Mutations in a minibinder against a Nannocystis acyl-CoA thioester hydrolase

The starting design was an 82-residue minibinder that laid its third strand alongside a strand of the target, an acyl-CoA thioester hydrolase from Nannocystis, and rested its third helix on the neighbouring surface. All structures and changes in binding described here were computed, and none was checked by experiment.

Target sequence: MARTPRLTRSPARELRLGVKLRVIYADTDQMGVVYHGTYARYLEAARVEFMRDAGQTYADVEAAGYALPLTDLQISYLSPARYDDILSVMVGVVEIGYARLILGYHVLVAPGDRKGLGQPLTIAFAETCHCCIARADGRPARFPGPLRAALANLAPEGDD

Starting design: MAEVEFTVGENRAVRLLDLSSDLEATVEEILEKFPDFAKKLGASGRVNITVRVPKPGGDPDFDRIFVKALNLADRLYEKARQ

The two are predicted to dock like this:
Amino acid sequence: MARTPRLTRSPARELRLGVKLRVIYADTDQMGVVYHGTYARYLEAARVEFMRDAGQTYADVEAAGYALPLTDLQISYLSPARYDDILSVMVGVVEIGYARLILGYHVLVAPGDRKGLGQPLTIAFAETCHCCIARADGRPARFPGPLRAALANLAPEGDD
Amino acid sequence: MAEVEFTVGENRAVRLLDLSSDLEATVEEILEKFPDFAKKLGASGRVNITVRVPKPGGDPDFDRIFVKALNLADRLYEKARQ
Repeated sequence: MARTPRLTRSPARELRLGVKLRVIYADTDQMGVVYHGTYARYLEAARVEFMRDAGQTYADVEAAGYALPLTDLQISYLSPARYDDILSVMVGVVEIGYARLILGYHVLVAPGDRKGLGQPLTIAFAETCHCCIARADGRPARFPGPLRAALANLAPEGDD
Repeated sequence: MAEVEFTVGENRAVRLLDLSSDLEATVEEILEKFPDFAKKLGASGRVNITVRVPKPGGDPDFDRIFVKALNLADRLYEKARQ
């Protein structure tokens, strides 16, 4: 089984802000360091807003009879996020296929978003892979037209 | 069922995980089977985690499996640090 290379930079060429959120104690261990598991919620919050901004929420996709379950997730943790940090979770499209969507993420703390931080700090890079399925039978399906159009609008110019 | 891969530097641990998996037992198996990985994980906060579902679209609980896999990382780190 081949080793998966760690992410050392954003996997997407073009990123948008998905969400800004403050780290609270509920997110952290006793030392104020964000649990690895909490990042799944941060990534989800960001991609939900990313899709909404393109005009197609996950709820819209489900109402149309489809779903976009995750098939792959990679997170490369570079520096811990801490209690009271403000995180910027950036999202972009890596790949749009027939039924496959790959999103890239850059989680960072901007200067001023952590006390005493003078330079931006990268917390993590991530990538999620999603497969479009028909909810009726759970089988892979081509992206429905409205979703396909929304995804095309999210892609960087010249990608696709 | 998901395949979960953890790497720290050159050290690697891989396991299969599903919603029925006992998280604490899985932690103990990893610590036992991959001692060099466990040692490095306890010493480092830099880790790469990959989760793959071999049958996409066949398991309606995919999202819960991914969350469980990342929670496994937290439990591993806690145990490896002592």

Target residues are labelled as such, and all others belong to the binder. Val47, Ile49, Val51 and Val53 made backbone hydrogen bonds with target Tyr77, Ile75, Leu73 and Thr71, respectively. On the helix, Phe66 and Leu70 lay against target Leu73, while Asp74 hydrogen-bonded to target His36 and Gly37. Each candidate was built from and compared with the template, the best design so far.

The first candidate had methionine in place of Val14 and valine in place of Ile49, and came out far behind in the prediction. Val14 had no stable contact with the target, whereas Ile49 had leaned on target Tyr77. Shortening the latter may have loosened that packing, but the candidate could not be placed reliably, and the two effects could not be separated.

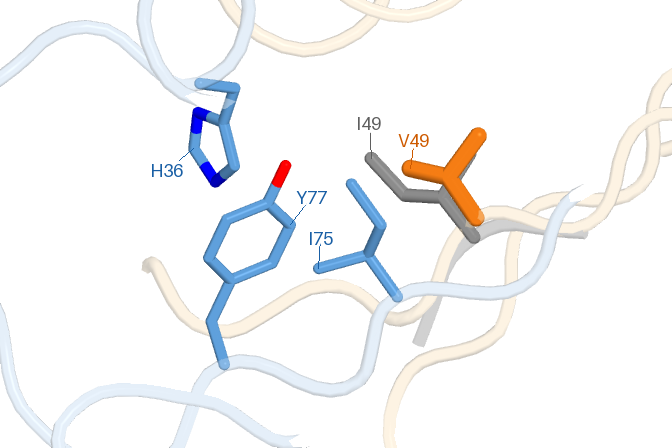
Valine in place of Ile49, with the old side chain gray, the new one orange, and target His36, Ile75 and Tyr77 blue. Each close-up shows one of several predicted models, with close polar atoms joined by dashes; only those that persist from model to model count as bonds in the text.

Alanine in place of Arg12 was expected to reduce affinity greatly. This second-strand arginine had only grazed target Met1, Ala2 and Arg3. No dependable binding arrangement emerged without it, a loss that such light contacts did not explain.

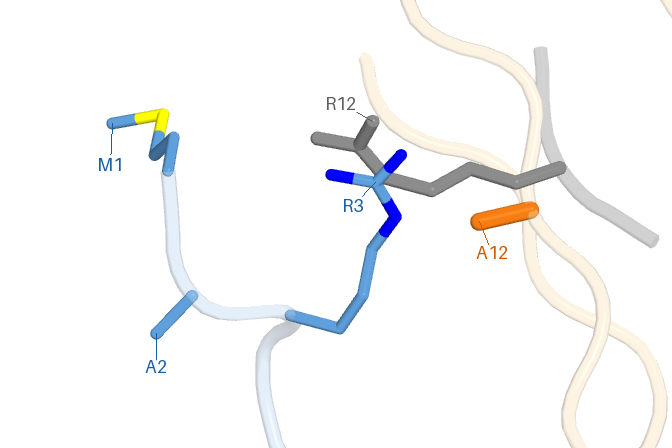
Alanine in place of Arg12, near target Met1, Ala2 and Arg3.

With threonine in place of Ile49, the design fell far behind in the prediction, and its position on the target became uncertain. Threonine keeps the branched shape that suits a strand, but is smaller and carries a hydroxyl, so it probably offered a poorer surface to the ring of target Tyr77.

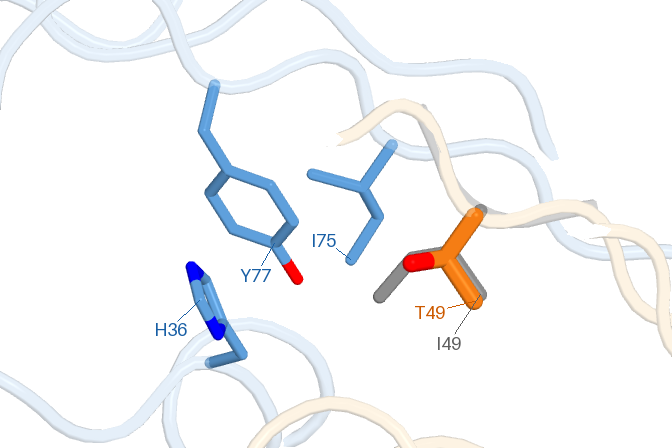
Threonine in place of Ile49, beside target His36, Ile75 and Tyr77.

Asparagine in place of Ile49 was expected to reduce affinity sharply. No convincing complex was obtained. A polar amide is a weak substitute for hydrocarbon against target Tyr77, and asparagine's low preference for strands may also have unsettled the backbone pairing with target Ile75.

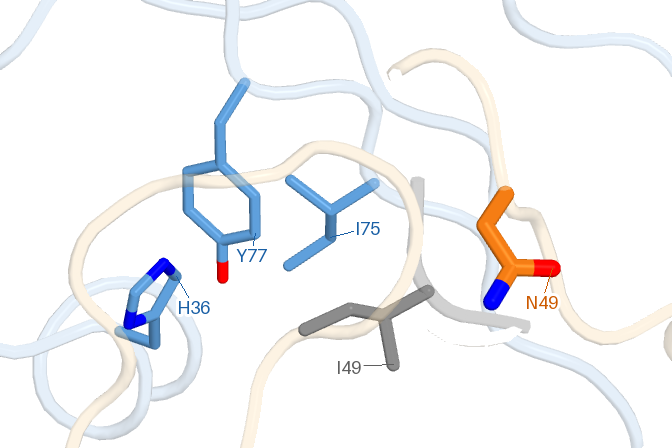
Asparagine in place of Ile49, overlaid on the template's pose by target His36, Ile75 and Tyr77.

Serine in place of Val47 came out far behind in the prediction. From the loop just before the third strand, valine had both paired with the backbone of target Tyr77 and rested against that residue. The serine version had no reliable placement, perhaps because a small polar side chain could not support this end of the pairing.

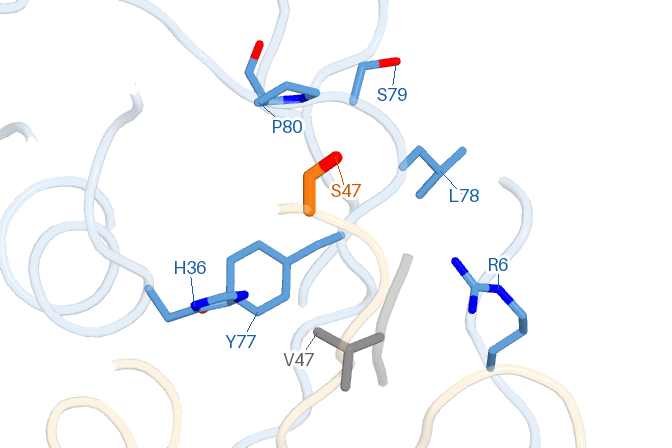
Serine in place of Val47, overlaid on the template's pose near target Tyr77, Leu78, Ser79 and Pro80.

Tryptophan in place of Tyr77, together with aspartate in place of Arg81, was expected to reduce affinity. Both sat on the third helix. The larger ring pressed against target His36, which tyrosine had only brushed, while aspartate gave up arginine's faint contact with target Met31. Arg12 also came close to target Arg3. That repulsion might have offset the added packing, though neither mutation could be blamed individually.

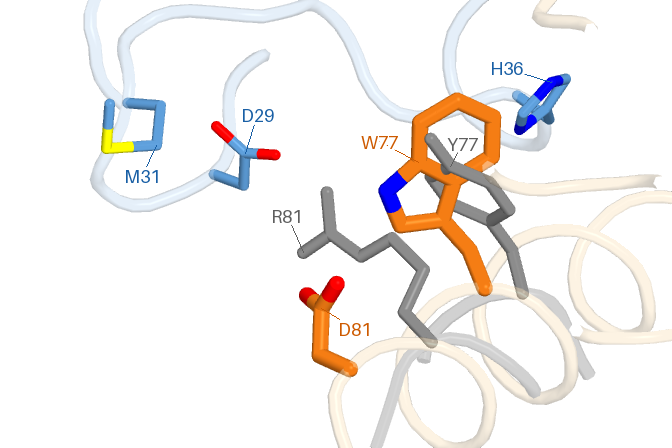
Tryptophan in place of Tyr77 and aspartate in place of Arg81, with target Asp29, Met31 and His36.

A candidate with methionine in place of Ile49 and leucine in place of Phe62 came out about level in the prediction. Methionine kept the backbone bond to target Ile75 and moved its packing there from target Tyr77. Leucine, like phenylalanine, touched target Pro69. Along the helix, Glu78 gained a hydrogen bond to target Tyr35 and Arg81 a salt bridge to target Asp29, while Leu70 and Ala73 lost packing. Gains and losses may have cancelled, and the starting design remained the template.

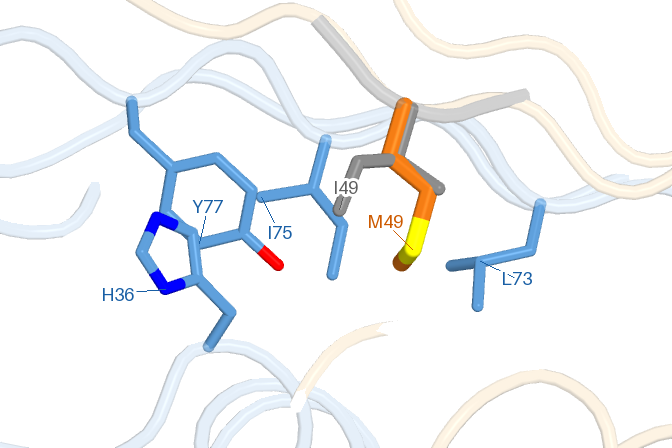
Methionine in place of Ile49, among target His36, Leu73, Ile75 and Tyr77.

Glutamate in place of Asp74 left the design behind in the prediction. Aspartate had hydrogen-bonded to the side chain of target His36 and the backbone of target His36 and Gly37. Glutamate kept the histidine bonds but lost the one to glycine, and approached the negative charge of target Asp29. Its extra methylene apparently carried the carboxylate beyond the best position.

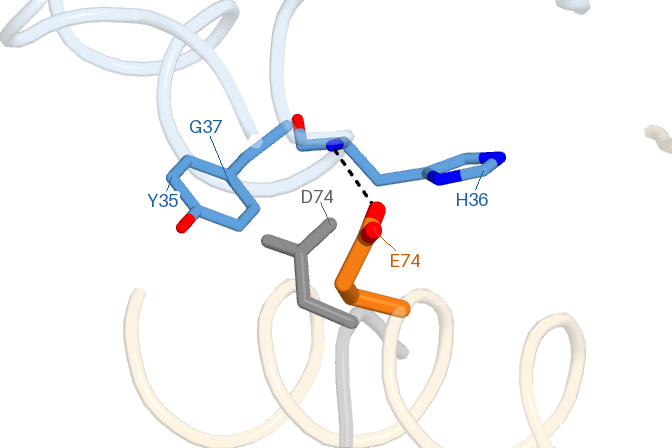
Glutamate in place of Asp74, beside target Tyr35, His36 and Gly37.

Phenylalanine in place of Ile49 was expected to reduce affinity by a wide margin, and gave no trustworthy complex. Hydrophobic character alone thus seemed insufficient here, as a rigid ring may not have fitted where isoleucine had met target Tyr77.

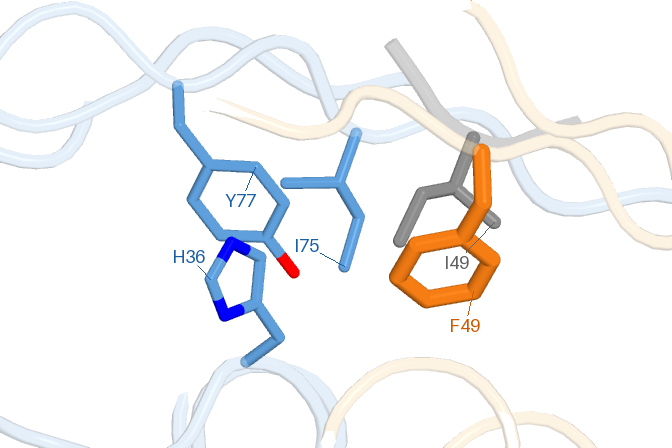
Phenylalanine in place of Ile49, with target His36, Ile75 and Tyr77.

Alanine in place of Arg12 combined with valine in place of Phe66 came out ahead in the prediction. Phenylalanine had spread across target Leu70 through Leu73, whereas valine touched only target Leu73, which Phe62 now reached too. The binder's Leu70 traded its earlier contacts for target His36, and Ala12 made no lasting contact. Since the alanine alone had fared badly, valine appeared to make the difference in this pair, perhaps by letting the helix settle differently. Both mutations entered the template.

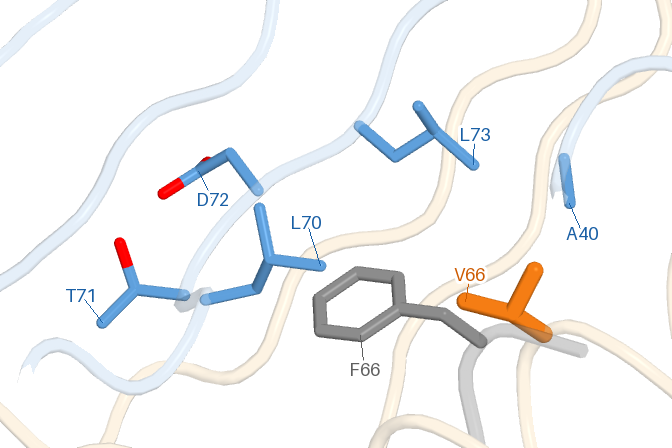
Valine in place of Phe66, facing target Ala40 and target Leu70 through Leu73.

Arginine in place of Ala73 with serine in place of Arg81 was expected to reduce affinity severely. In the template, Ala73 sat against target His36, and Arg81 formed a salt bridge with target Asp29 and touched target Met31. The candidate found no dependable position. Crowding at the histidine, loss of the charge pair, or both could have been responsible.

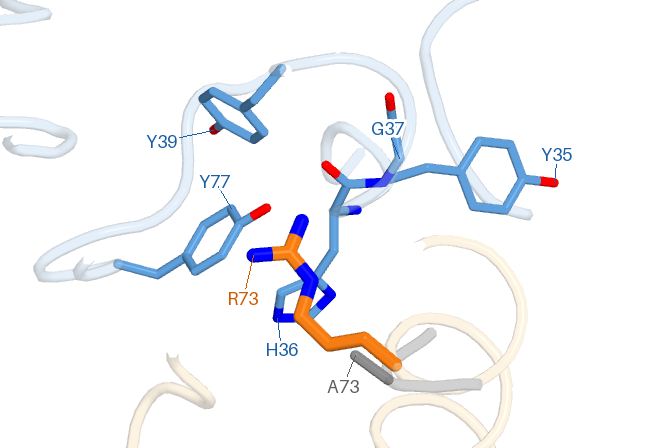
Arginine in place of Ala73, overlaid on the template's pose near target Tyr35, His36 and Gly37.

Leucine in place of Ile49 finished far behind in the prediction. Isoleucine had still paired with target Ile75 and leaned on target Tyr77, but the leucine version could not be placed with any certainty. The two residues are equal in size and differ in where they branch, which suggested that shape or strand preference mattered.

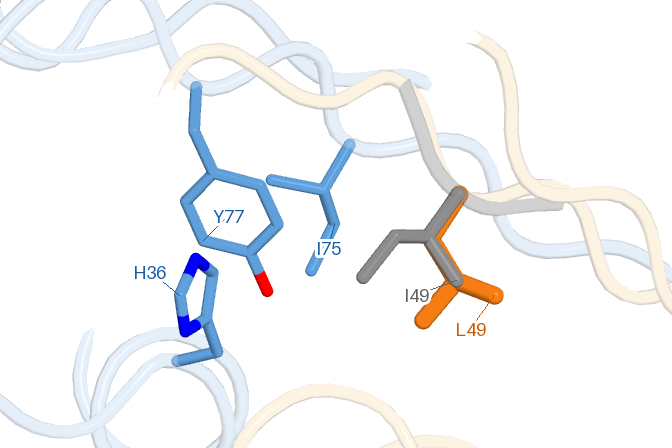
Leucine in place of Ile49, next to target His36, Ile75 and Tyr77.

Arginine in place of Pro54 was expected to enhance affinity, and was carried into the template. Proline had made no stable contact, while arginine lay against target Asp72, and the binder shifted. Val51 now paired with target Ile75, and Asn48 took over from Val47 in pairing with target Tyr77. Arg46 left target Leu78 to touch target Val33 and form a salt bridge with target Asp29. Proline lacks a backbone amide hydrogen and often interrupts strands, so its removal may have allowed this new alignment, possibly helped by a positive charge near the target's aspartate.

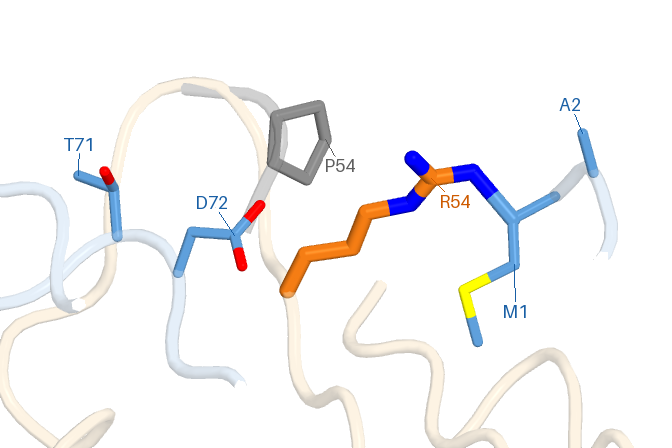
Arginine in place of Pro54 near target Thr71 and Asp72, with the old binder overlaid on the new pose.

Tryptophan in place of Val51 came out far behind in the prediction, with no credible complex. Valine had sat in the middle of the paired strand, bonded through its backbone to target Ile75. The bulky indole probably kept the two strands from closing together.

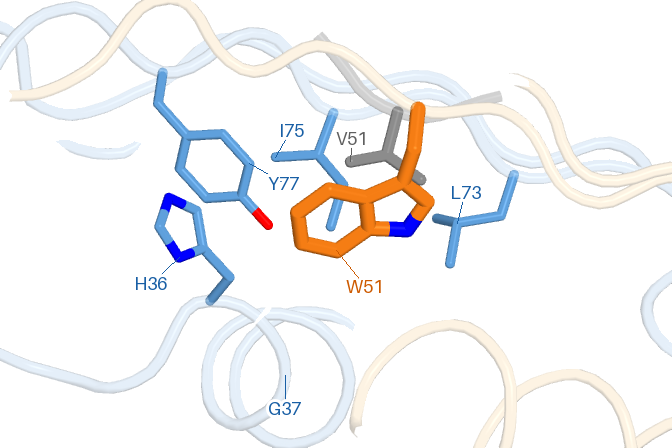
Tryptophan in place of Val51, near target His36, Leu73, Ile75 and Tyr77.

Isoleucine in place of Asp59 plus histidine in place of Tyr77 was expected to reduce affinity greatly. Asp59, in a loop, had only skimmed target Pro69 and Leu70, and the binder's Tyr77 had scarcely reached target His36. The candidate's placement was unresolved, and these marginal contacts revealed neither the cause nor which mutation mattered.

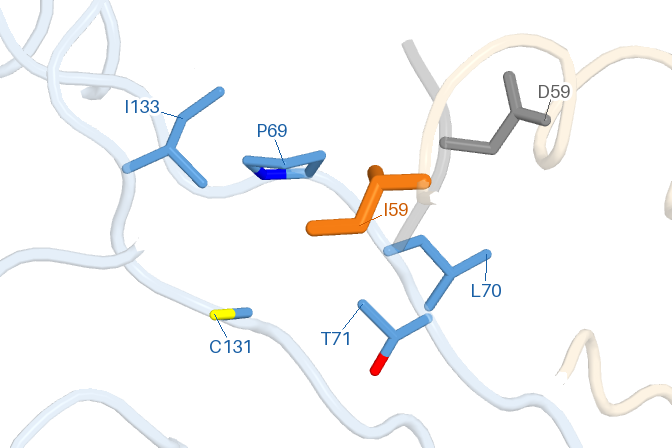
Isoleucine in place of Asp59, near target Pro69, Leu70 and Thr71.

With tyrosine in place of Arg46, the candidate came out behind in the prediction. Arginine had formed a salt bridge with target Asp29 and touched target Val33, Tyr35 and His36. Tyrosine lay instead along target Tyr77 through Pro80, and Asn48 lost its backbone pairing with target Tyr77. The neutral ring's packing seemingly did not repay the lost polar interactions.

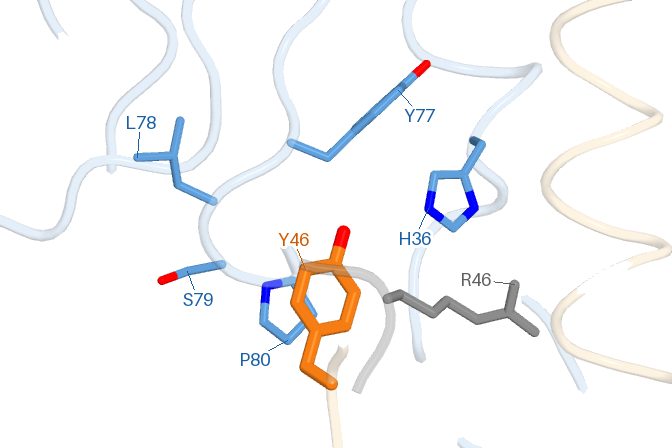
Tyrosine in place of Arg46 by target Tyr77 through Pro80, with the old binder overlaid on the new pose.

Aspartate in place of Pro56 was expected to reduce affinity steeply. Neither residue held a contact with the target from this loop. Elsewhere, Arg54 gained a salt bridge to target Asp72, but Arg46 lost its own to target Asp29 and its packing against target Tyr35. The effect was presumably indirect, with proline's rigidity helping to set how the binder sat.

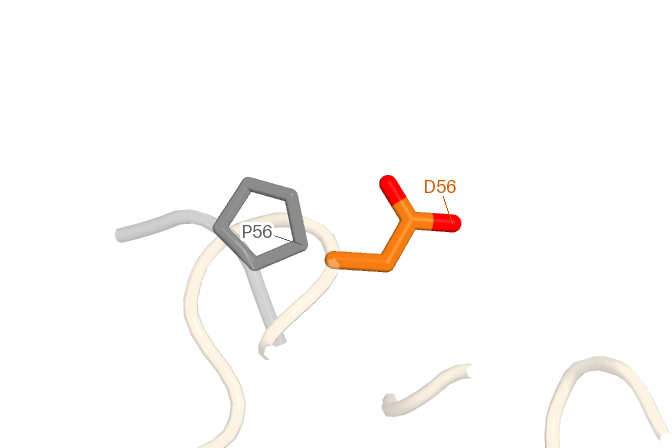
Aspartate in place of Pro56, with the old binder overlaid on the new pose and no target residue close enough to draw.

Phenylalanine in place of Arg15 came out ahead in the prediction and joined the template. This second-strand arginine had touched target Met1, whereas phenylalanine made no persistent contact. Glu5 gained a hydrogen bond to the backbone of target Arg3, and Leu70 reached target Gly37, while Glu10 lost its bond to target Arg3 and Arg52 its packing against target Asp72. These exchanges did not clearly explain the gain.

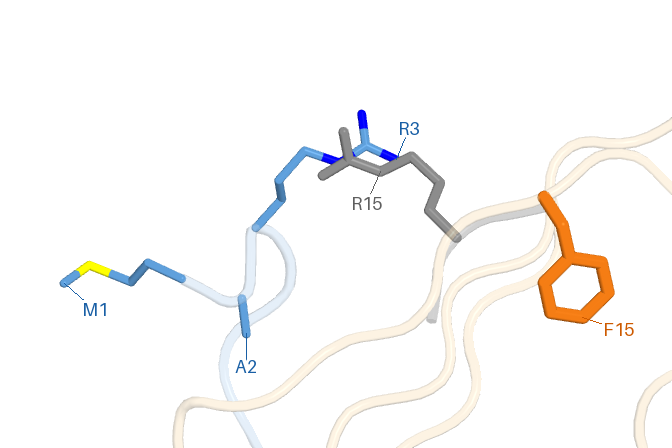
Phenylalanine in place of Arg15, near target Met1, Ala2 and Arg3.

That candidate was the best overall, far ahead of the starting design in the prediction and with a confidently modelled interface. It carried alanine in place of Arg12, phenylalanine in place of Arg15, arginine in place of Pro54 and valine in place of Phe66.

Final design: MAEVEFTVGENAAVFLLDLSSDLEATVEEILEKFPDFAKKLGASGRVNITVRVRKPGGDPDFDRIVVKALNLADRLYEKARQ

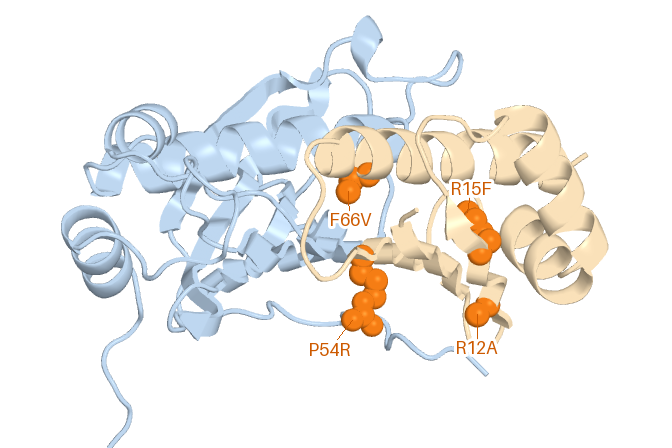
The whole final complex, with the target pale blue, the binder pale orange, and side chains that differ from the start as orange spheres.

The predictions favored a binder that paired its backbone, from Asn48 to Lys55, with the target strand from Thr71 to Tyr77. They preferred branched hydrophobic residues along this edge: valine over serine at binder position 47, isoleucine at 49, and valine over tryptophan at 51. Position 49, varied only before the binder shifted, was selective. Polar, aromatic and even leucine replacements fared badly, and only methionine, alongside another mutation, held level. Arginine was favored at 54 and 46, near target Asp72 and Asp29 respectively, with Arg52 supplying the salt bridge to target Asp72.

On the helix, the predictions favored a compact valine at binder position 66 against target Leu73 and a short aspartate at 74 for target His36 and Gly37, with Phe62, Leu70 and Ala73 providing further packing. Glu5 held the target's N-terminal segment, and phenylalanine was preferred at 15 without an evident contact. The modelled results argued against bulky rings in the paired strand, a longer acid at 74 and proline at 54, while favoring retention of the loop proline at 56.